# Designing a nanobody against a DUF6265 protein

The target is a DUF6265 domain-containing protein from Janthinobacterium agaricidamnosum.

Target sequence: MTLLMTLASAALVFAASTSHAAVAAASETESVAKLSWLAGCWHAAGPAPRYEEKWTPASDGSISGTTLGMRDGKYQPFEFAQLRVTEPGQLAYVAKPNGAPPVVFNLLSGGKPNDFTFGNLDNDFPSRIVYHRDNANSLRVSIIGTLKGKFTTVQIPMTRGKCETK

Starting nanobody, numbered sequentially: EVQLQASGGGLVQAGGSLRLSCAASRSDVVILGMGWYRQAPGKQRELVASIFLFGNTNYPDSVKGRFAISRDNAENTVYLQMNSLKPEDTAVYYCNTYVKFGGDFWGQGTQVTVSS

Folding the sequences together gives this model.
């Protein structure tokens, strides 16, 4: 009884802590892994301005992104973001502006396998960011919300290509 | 077609402040990024501030700490607060936007004159 209770208490504490930490780590990795296809460089279809999203491979439970725009004949970084777990079970798109607090868009439930909708209900615009994979080399980014009192959707079709940044 | 309405220029004494604004005329257009540029007579146009959709900003050293760019995404409007103005800030100021459909758009310039 005493030895079993001591082992069960120690094992339960370690198992609970290990299981909680292992479940959280596995959930974090699994959620980010569903977006592993995003890694690489993507270019906006259509006319100027030229626009690139550069995403890292998944590492340490996150995928990091840089949005680059053409200015003065070269791509320059405009925005930084991470796809990562911010709370247990909550994958998020975290925009990281250098002069302001991070802006967090949580993954909304009920998404299709190739459709990842990130929401921020406290924003009028954007209130949703959608990453939709058409195929291995084609993606659509949608920026959605209320603009001047009107529901607005902007779609940015993108194709995989060579990374243009040094 | 996007029309940009820039306002807030004028004449101000050195050490003073001005606030410029730039609003898109259409409610169905999203400004993904904004830049404020200036051009003094005989000089090349130069960037003085930029801001992107989620608030990332950039400033050249000549204005850093004195100028602040901000945006109101719901109103499709961006602002440039210019403090501690110097005579060398005298220029025509232009706003420029990056929009998804049609590339770069430029507003009409607004004159800023800083007297010593």
């Amino acid at each position: 009884m005493t030895l079993l209770m001591t082992l069960a208490s120690a094992a339960l504490v370690f198992a609970a802590s290990t299981s909680h930490a292992a479940v959280a780590a596995a959930s974090e990795t699994e959620s980010v892994a569903k977006l592993s296809w995003l890694a690489g460089c993507w270019h906006a279809a259509g006319p100027a301005p030229r626009y690139e999203e550069k995403w890292t491979p998944a590492s340490d439970g996150s995928i990091s992104g840089t949005t680059l725009g053409m200015r003065d004949g070269k791509y320059q970084p405009f925005e930084f973001a991470q796809l990562r777990v911010t709370e247990p079970g909550q994958l998020a798109y975290v925009a990281k502006p250098n002069g302001a607090p991070p802006v967090v868009f949580n993954l909304l439930s009920g998404g299709k396998p190739n459709d990842f909708t990130f929401g921020n209900l406290d924003n009028d615009f954007p209130s949703r960011i959608v990453y939709h994979r058409d195929n291995a080399n084609s993606l659509r980014v949608s920026i959605i919300g209320t603009l001047k009192g009107k529901f607005t959707t902007v779609q940015i079709p993108m194709t995989r290509g060579k990374c243009e940044t040094k | 077609e996007v029309q940009l309405q820039a306002s807030g220029g004028g004449l101000v004494q050195a050490g003073g402040s001005l606030r410029l604004s730039c609003a898109a005329s259409r409610s169905d257009v999203v400004i993904l990024g904004m830049g404020w540029y200036r051009q003094a007579p005989g000089k090349q146009r130069e960037l003085v501030a930029s801001i992107f959709l989620f608030g990332n900003t950039n400033y050249p050293d000549s204005v850093k700490g004195r100028f602040a760019i901000s945006r109101d995404n719901a109103e499709n409007t961006v602002y440039l607060q210019m403090n501690s103005l110097k005579p060398e800030d005298t220029a025509v100021y232009y706003c420029n936007t990056y929009v998804k459909f049609g590339g770069d758009f430029w507003g009409q310039g607004t004159q800023v004159t800083v007297s010593s």

All structures and binding outcomes here are computed predictions, with no affinity measurements behind them.

## 1. G102E

Gly102, in the binder's CDR3, had no stable contact with the target. With glutamate there, predicted binding was stronger, and this mutant became the baseline. Glu102 only grazed target Ala48, Pro49 and Tyr51, while contacts elsewhere were both gained and lost, so no clear cause emerged.

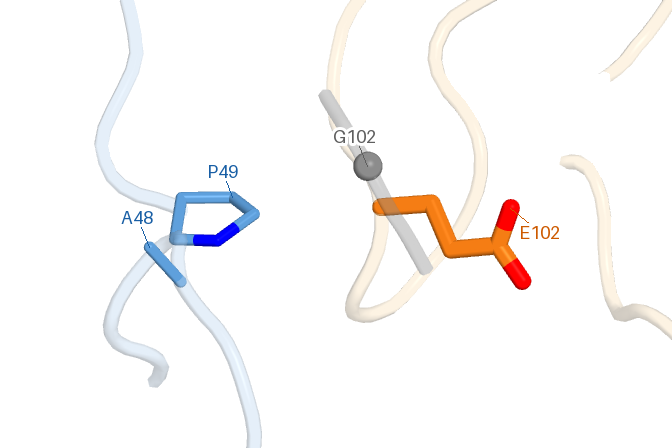
G102E near target Ala48 and Pro49 (blue), with the old residue (gray) overlaid on the new model and its replacement in orange. Only one of the repeated predictions is pictured each time, with dashes for its possible hydrogen bonds; the description keeps to bonds found in a majority of the models.

## 2. L53R and K100L

Binder Leu53 (CDR2) rested against target Pro126, and Lys100 (CDR3) against target Tyr51. The mutant underperformed badly in silico and was dropped. No reliable binding arrangement was found. Arginine may fit poorly at a nonpolar contact, but the mutations were not separated.

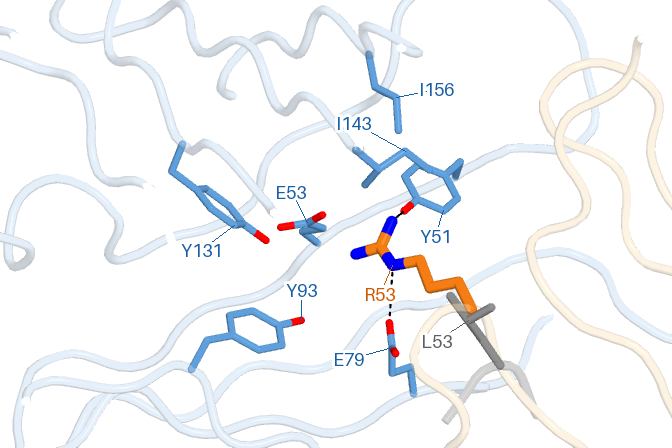
L53R amid target residues including Glu53, Glu79 and Ile143.

## 3. L32P and N96T

Binder Leu32 (CDR1) touched target Phe78 and Glu79, while Asn96 (CDR3) hydrogen-bonded to target Arg71. Together, the mutations ranked far lower. Pro32 made no lasting contact and Thr96 merely brushed Arg71; either loss could have been responsible.

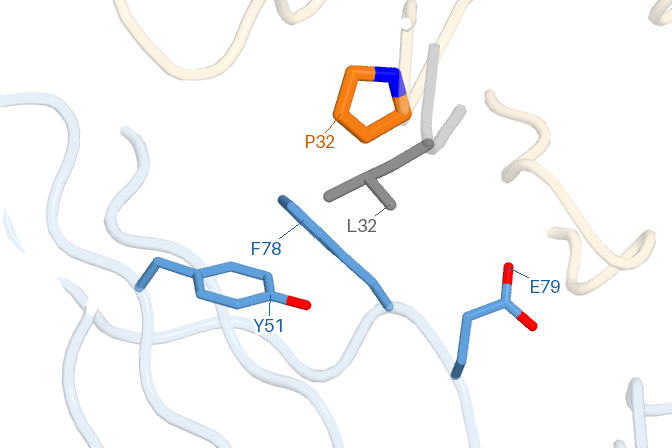
L32P beside target Tyr51, Phe78 and Glu79.

## 4. S27T and D104E

Binder Ser27 (CDR1) lay against target Lys148, and Asp104 (CDR3) formed a salt bridge with target Arg71. Predicted binding was essentially unchanged, so the baseline stayed. Both conservative replacements preserved those interactions, and the backbone of Thr27 added a hydrogen bond to target Thr152.

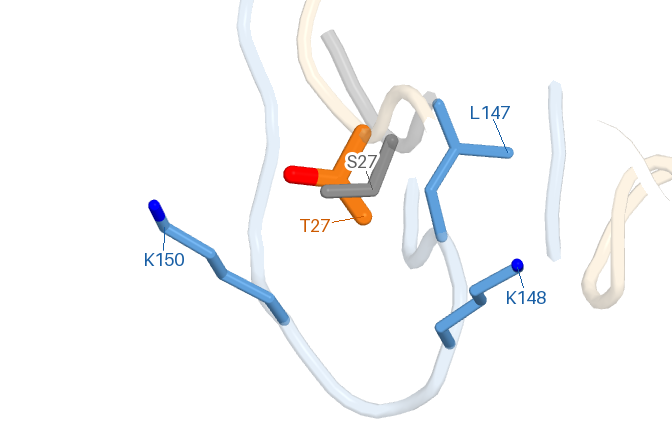
S27T near target Leu147, Lys148 and Lys150.

## 5. D28S

Binder Asp28 (CDR1) skimmed target Leu147, Thr152 and Val154. The predicted effect was neutral, and serine was not adopted. Ser28 remained equally peripheral, suggesting that the charge contributed little.

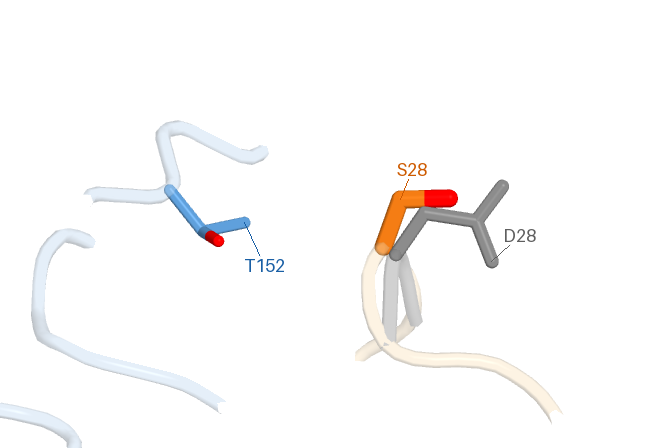
D28S next to target Thr152.

## 6. F52K and K100L

Binder Phe52 (CDR2) contacted target Pro77 and Phe78, and Lys100 contacted target Tyr51. This mutant outperformed the baseline in silico and replaced it. Lys52 kept the Phe78 contact and hydrogen-bonded to Pro77's backbone, while Leu100 reached both Tyr51 and target Ile156, nonpolar partners suited to leucine. Either could have helped, and Leu100's presence here pointed to L53R as the likelier problem in mutant 2.

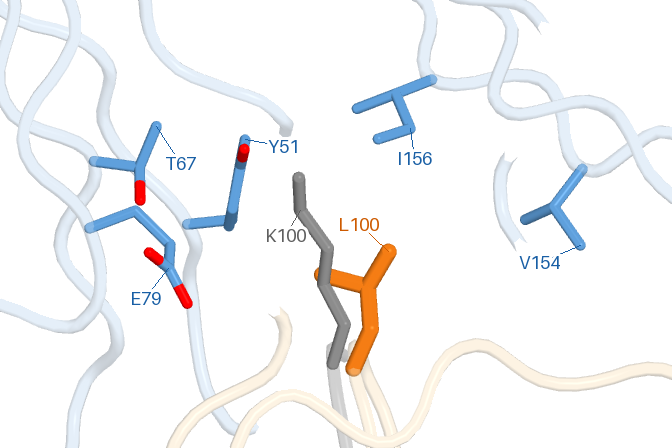
K100L with target Tyr51, Val154 and Ile156.

## 7. F101N and D104Y

In CDR3, binder Phe101 leaned on target Ala44 and Ile156, and Asp104 paired with target Arg71. Predicted binding was weaker, and neither mutation was kept. Asn101 made only glancing contacts, and uncharged Tyr104 touched Arg71 without a salt bridge. Lost packing and lost charge pairing were both plausible causes.

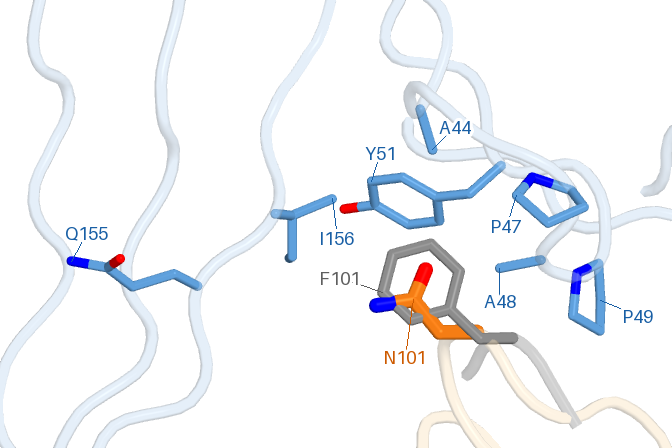
F101N near target Ala44, Pro49 and Ile156.

## 8. L32Y and L100I

Binder Leu32 sat against target Tyr51 and Phe78, and Leu100 against target Tyr51 and Ile156. The pair was predicted to destabilize the complex severely. Ile100 retained its partners, but Tyr32 left Tyr51 for target Thr67 and Glu79, and CDR2 lost hydrogen bonds to target Pro77 and Glu79. The bulky ring may have displaced that loop, though neither mutation was tested alone.

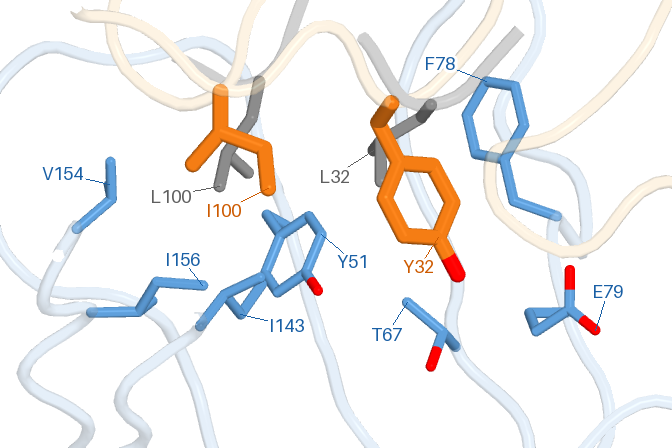
L32Y and L100I with target Tyr51, Phe78, Glu79 and Ile156.

## 9. G103N

Binder Gly103 (CDR3) made slight contact with target Pro49. Asparagine had a strongly negative predicted effect. It found no stable partner, and binder Lys52 lost its bond to target Pro77. These small changes hardly explained the drop; perhaps the loop needed glycine's backbone freedom.

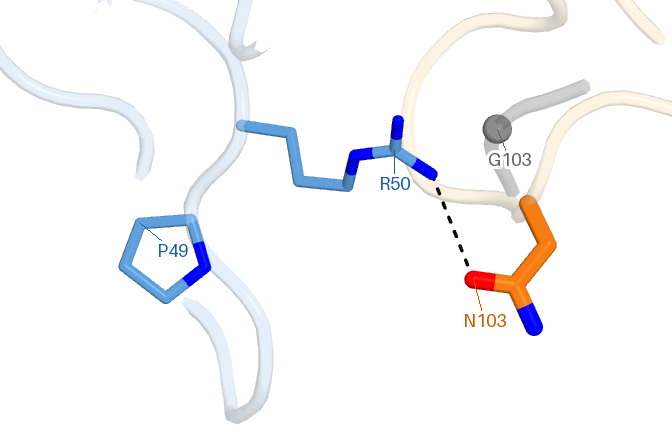
G103N near target Pro49 and Arg50.

## 10. L32T

Binder Leu32, spanning target Tyr51 and Phe78, was now mutated alone. The mutant ranked far below the baseline. Thr32 reached only Phe78, and CDR2 again lost hydrogen bonds. Taken with the proline and tyrosine mutants, this suggested a preference for leucine's particular size and nonpolar shape.

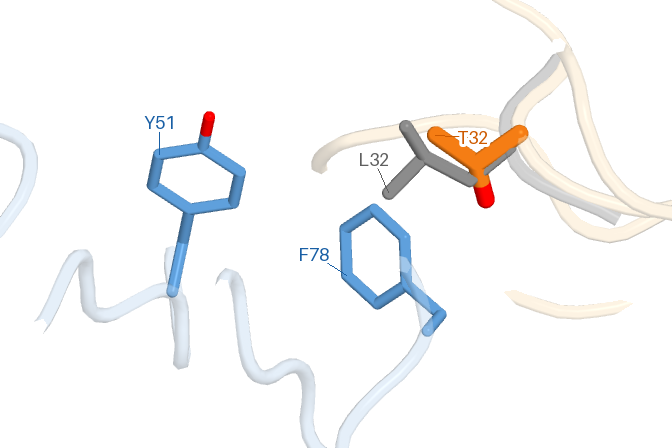
L32T beside target Tyr51 and Phe78.

## 11. R26L and Y98H

Binder Arg26 (CDR1) grazed target Lys148. Binder Tyr98 (CDR3) nestled among target Pro49, Gly69, Met70, Arg71 and Phe78, hydrogen-bonding to Met70's backbone. Predicted binding became much weaker. Leu26 stayed marginal while His98 retained only Arg71, making the smaller ring the likelier culprit.

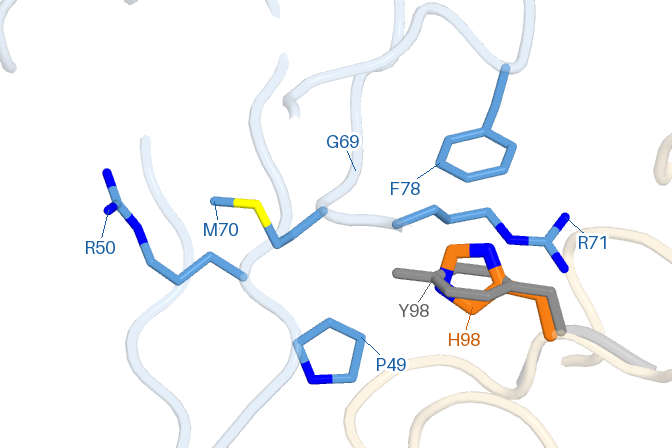
Y98H with target Gly69, Met70, Arg71 and Phe78.

## 12. Y98V

This mutation changed only binder Tyr98, with its broad contact around target Met70. In silico, valine underperformed by a wide margin. It scarcely reached Met70, and binder Asp104 lost its salt bridge to target Arg71. The site apparently needed tyrosine's reach and hydrogen bonding.

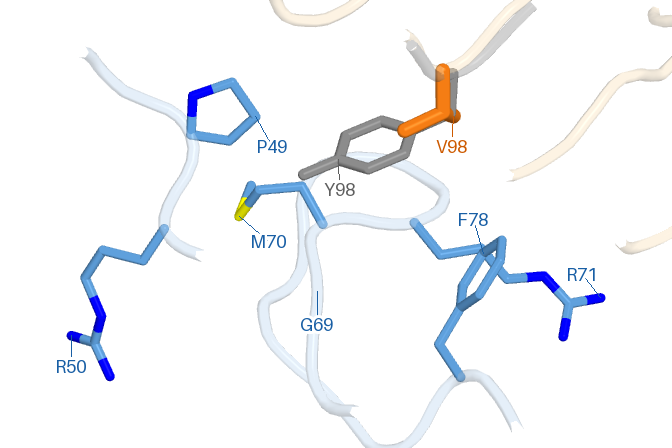
Y98V with target Gly69, Met70, Arg71 and Phe78.

## 13. G33L and F101N

Binder Gly33 (CDR1) was in faint contact with target Phe78, and Phe101 lay against target Ala44 and Ile156. The predicted effect was positive, making this the new baseline. Leu33 brought a nonpolar side chain against Phe78, while Asn101 touched target Tyr51 and hydrogen-bonded to the backbone of target Arg50. Credit could not be divided, but Asn101 had lacked that bond in mutant 7, so its value probably depended on context.

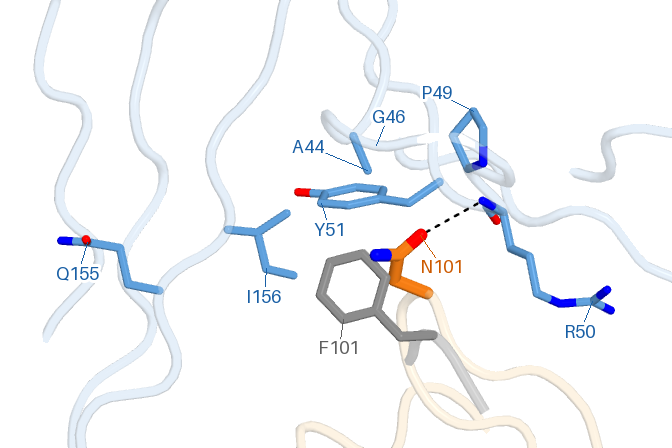
F101N with target Ala44, Arg50, Tyr51 and Ile156.

## 14. V29W

Binder Val29 (CDR1) lightly touched target Phe125, Leu147 and Val154. Tryptophan ranked about level with it and was not retained. The large ring only brushed Leu147, so its bulk apparently added little useful packing.

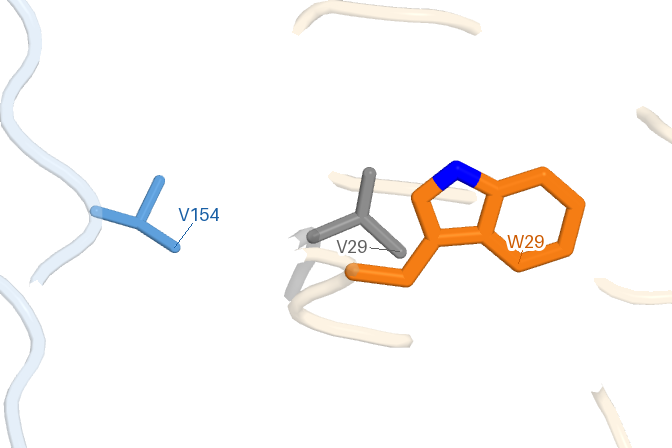
V29W near target Val154.

## 15. K52F and E102G

Binder Lys52 contacted target Phe78, and Glu102 grazed target Arg50. Restoring both starting residues was predicted to destabilize the complex. Phe52 touched target Thr67, Phe78 and Glu79, and Gly102 skimmed target Pro49, but the binder shifted, losing contacts with target Lys148. Better local packing may have cost fit elsewhere.

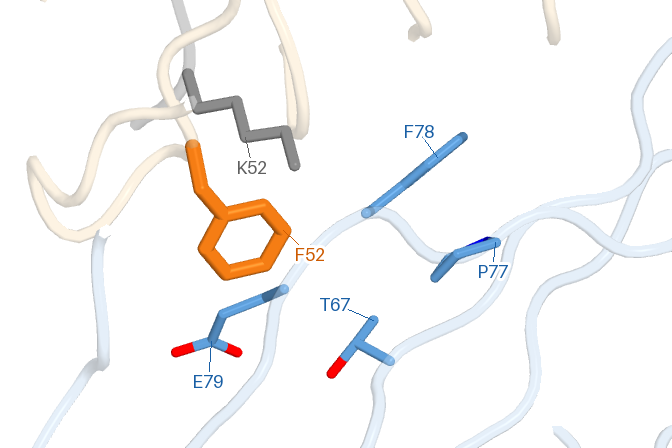
K52F beside target Thr67, Pro77, Phe78 and Glu79.

## 16. V29D and D104W

Binder Val29 bordered target Phe125, Leu147 and Val154, while Asp104 held the salt bridge to target Arg71. The mutant ranked far lower. Its placement was too uncertain to interpret, but a charge beside nonpolar residues or the removal of Arg71's acidic partner could each have hurt.

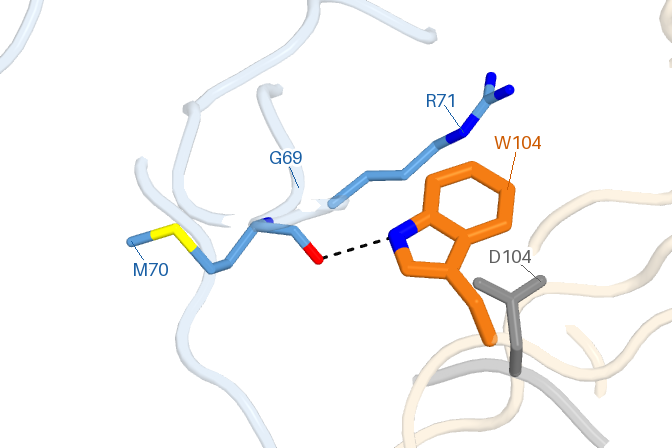
D104W near target Gly69, Met70 and Arg71.

## 17. S27T and Y98P

Binder Ser27 contacted target Lys148 and Thr152, and Tyr98 covered target Gly69, Met70, Arg71 and Phe78. Predicted binding weakened sharply, leaving the baseline in place. Thr27 touched target Leu147 and Lys148, whereas Pro98 kept only Phe78. Since S27T was tolerated in mutant 4, losing tyrosine was probably the cause.

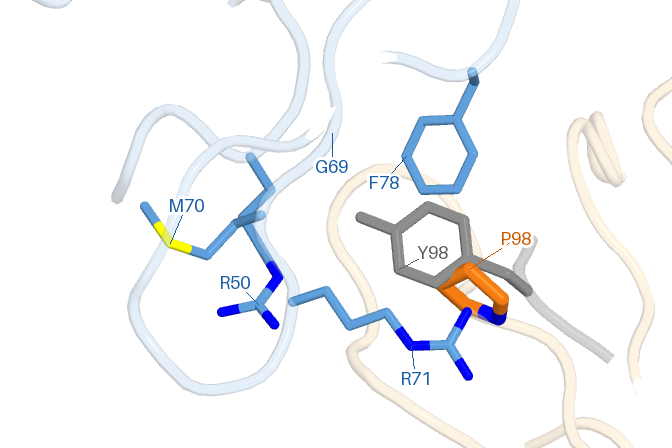
Y98P with target Gly69, Met70, Arg71 and Phe78.

## What the predictions favor

Mutant 13 was the best design, carrying G33L, F52K, K100L, F101N and G102E. It ranked far higher than the start, with a confidently predicted interface.

Final sequence: EVQLQASGGGLVQAGGSLRLSCAASRSDVVILLMGWYRQAPGKQRELVASIKLFGNTNYPDSVKGRFAISRDNAENTVYLQMNSLKPEDTAVYYCNTYVLNEGDFWGQGTQVTVSS

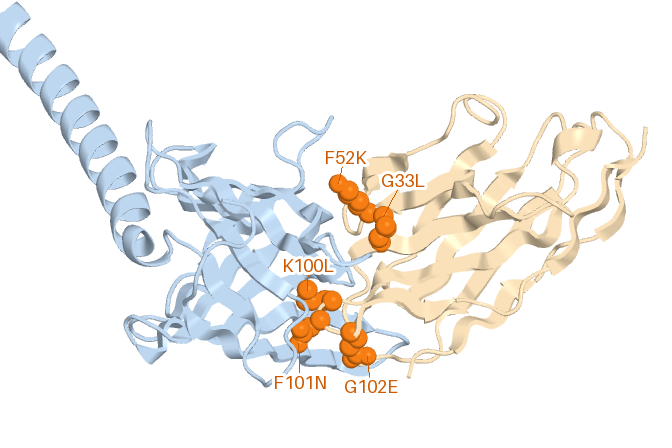
The final complex, with the target pale blue, the binder pale orange and the mutated side chains as orange spheres.

Single mutations gave the clearest lessons. The predictions favored binder Tyr98 against target Gly69 to Arg71 and Phe78, Leu32 beside Phe78, and glycine over asparagine at 103. Glutamate was preferred to glycine at 102, for unclear reasons.

Paired mutations gave softer support for binder Leu33 and Lys52 at target Phe78, Leu100 at target Tyr51 and Ile156, Asn101 at target Arg50's backbone, and an acid at 104 alongside Asn96, both facing target Arg71. Binder Leu53 and Phe54 covered the largely nonpolar patch around target Pro126, while the backbones of binder Ala24 and Ala74 held target Lys148; of these, only Leu53 was varied.

Binder positions 27 to 29 tolerated some change without predicted gain. The predictions argued against replacing Tyr98, Leu32 or Gly103 and, less firmly, against arginine at 53, aspartate at 29 or an aromatic residue at 104.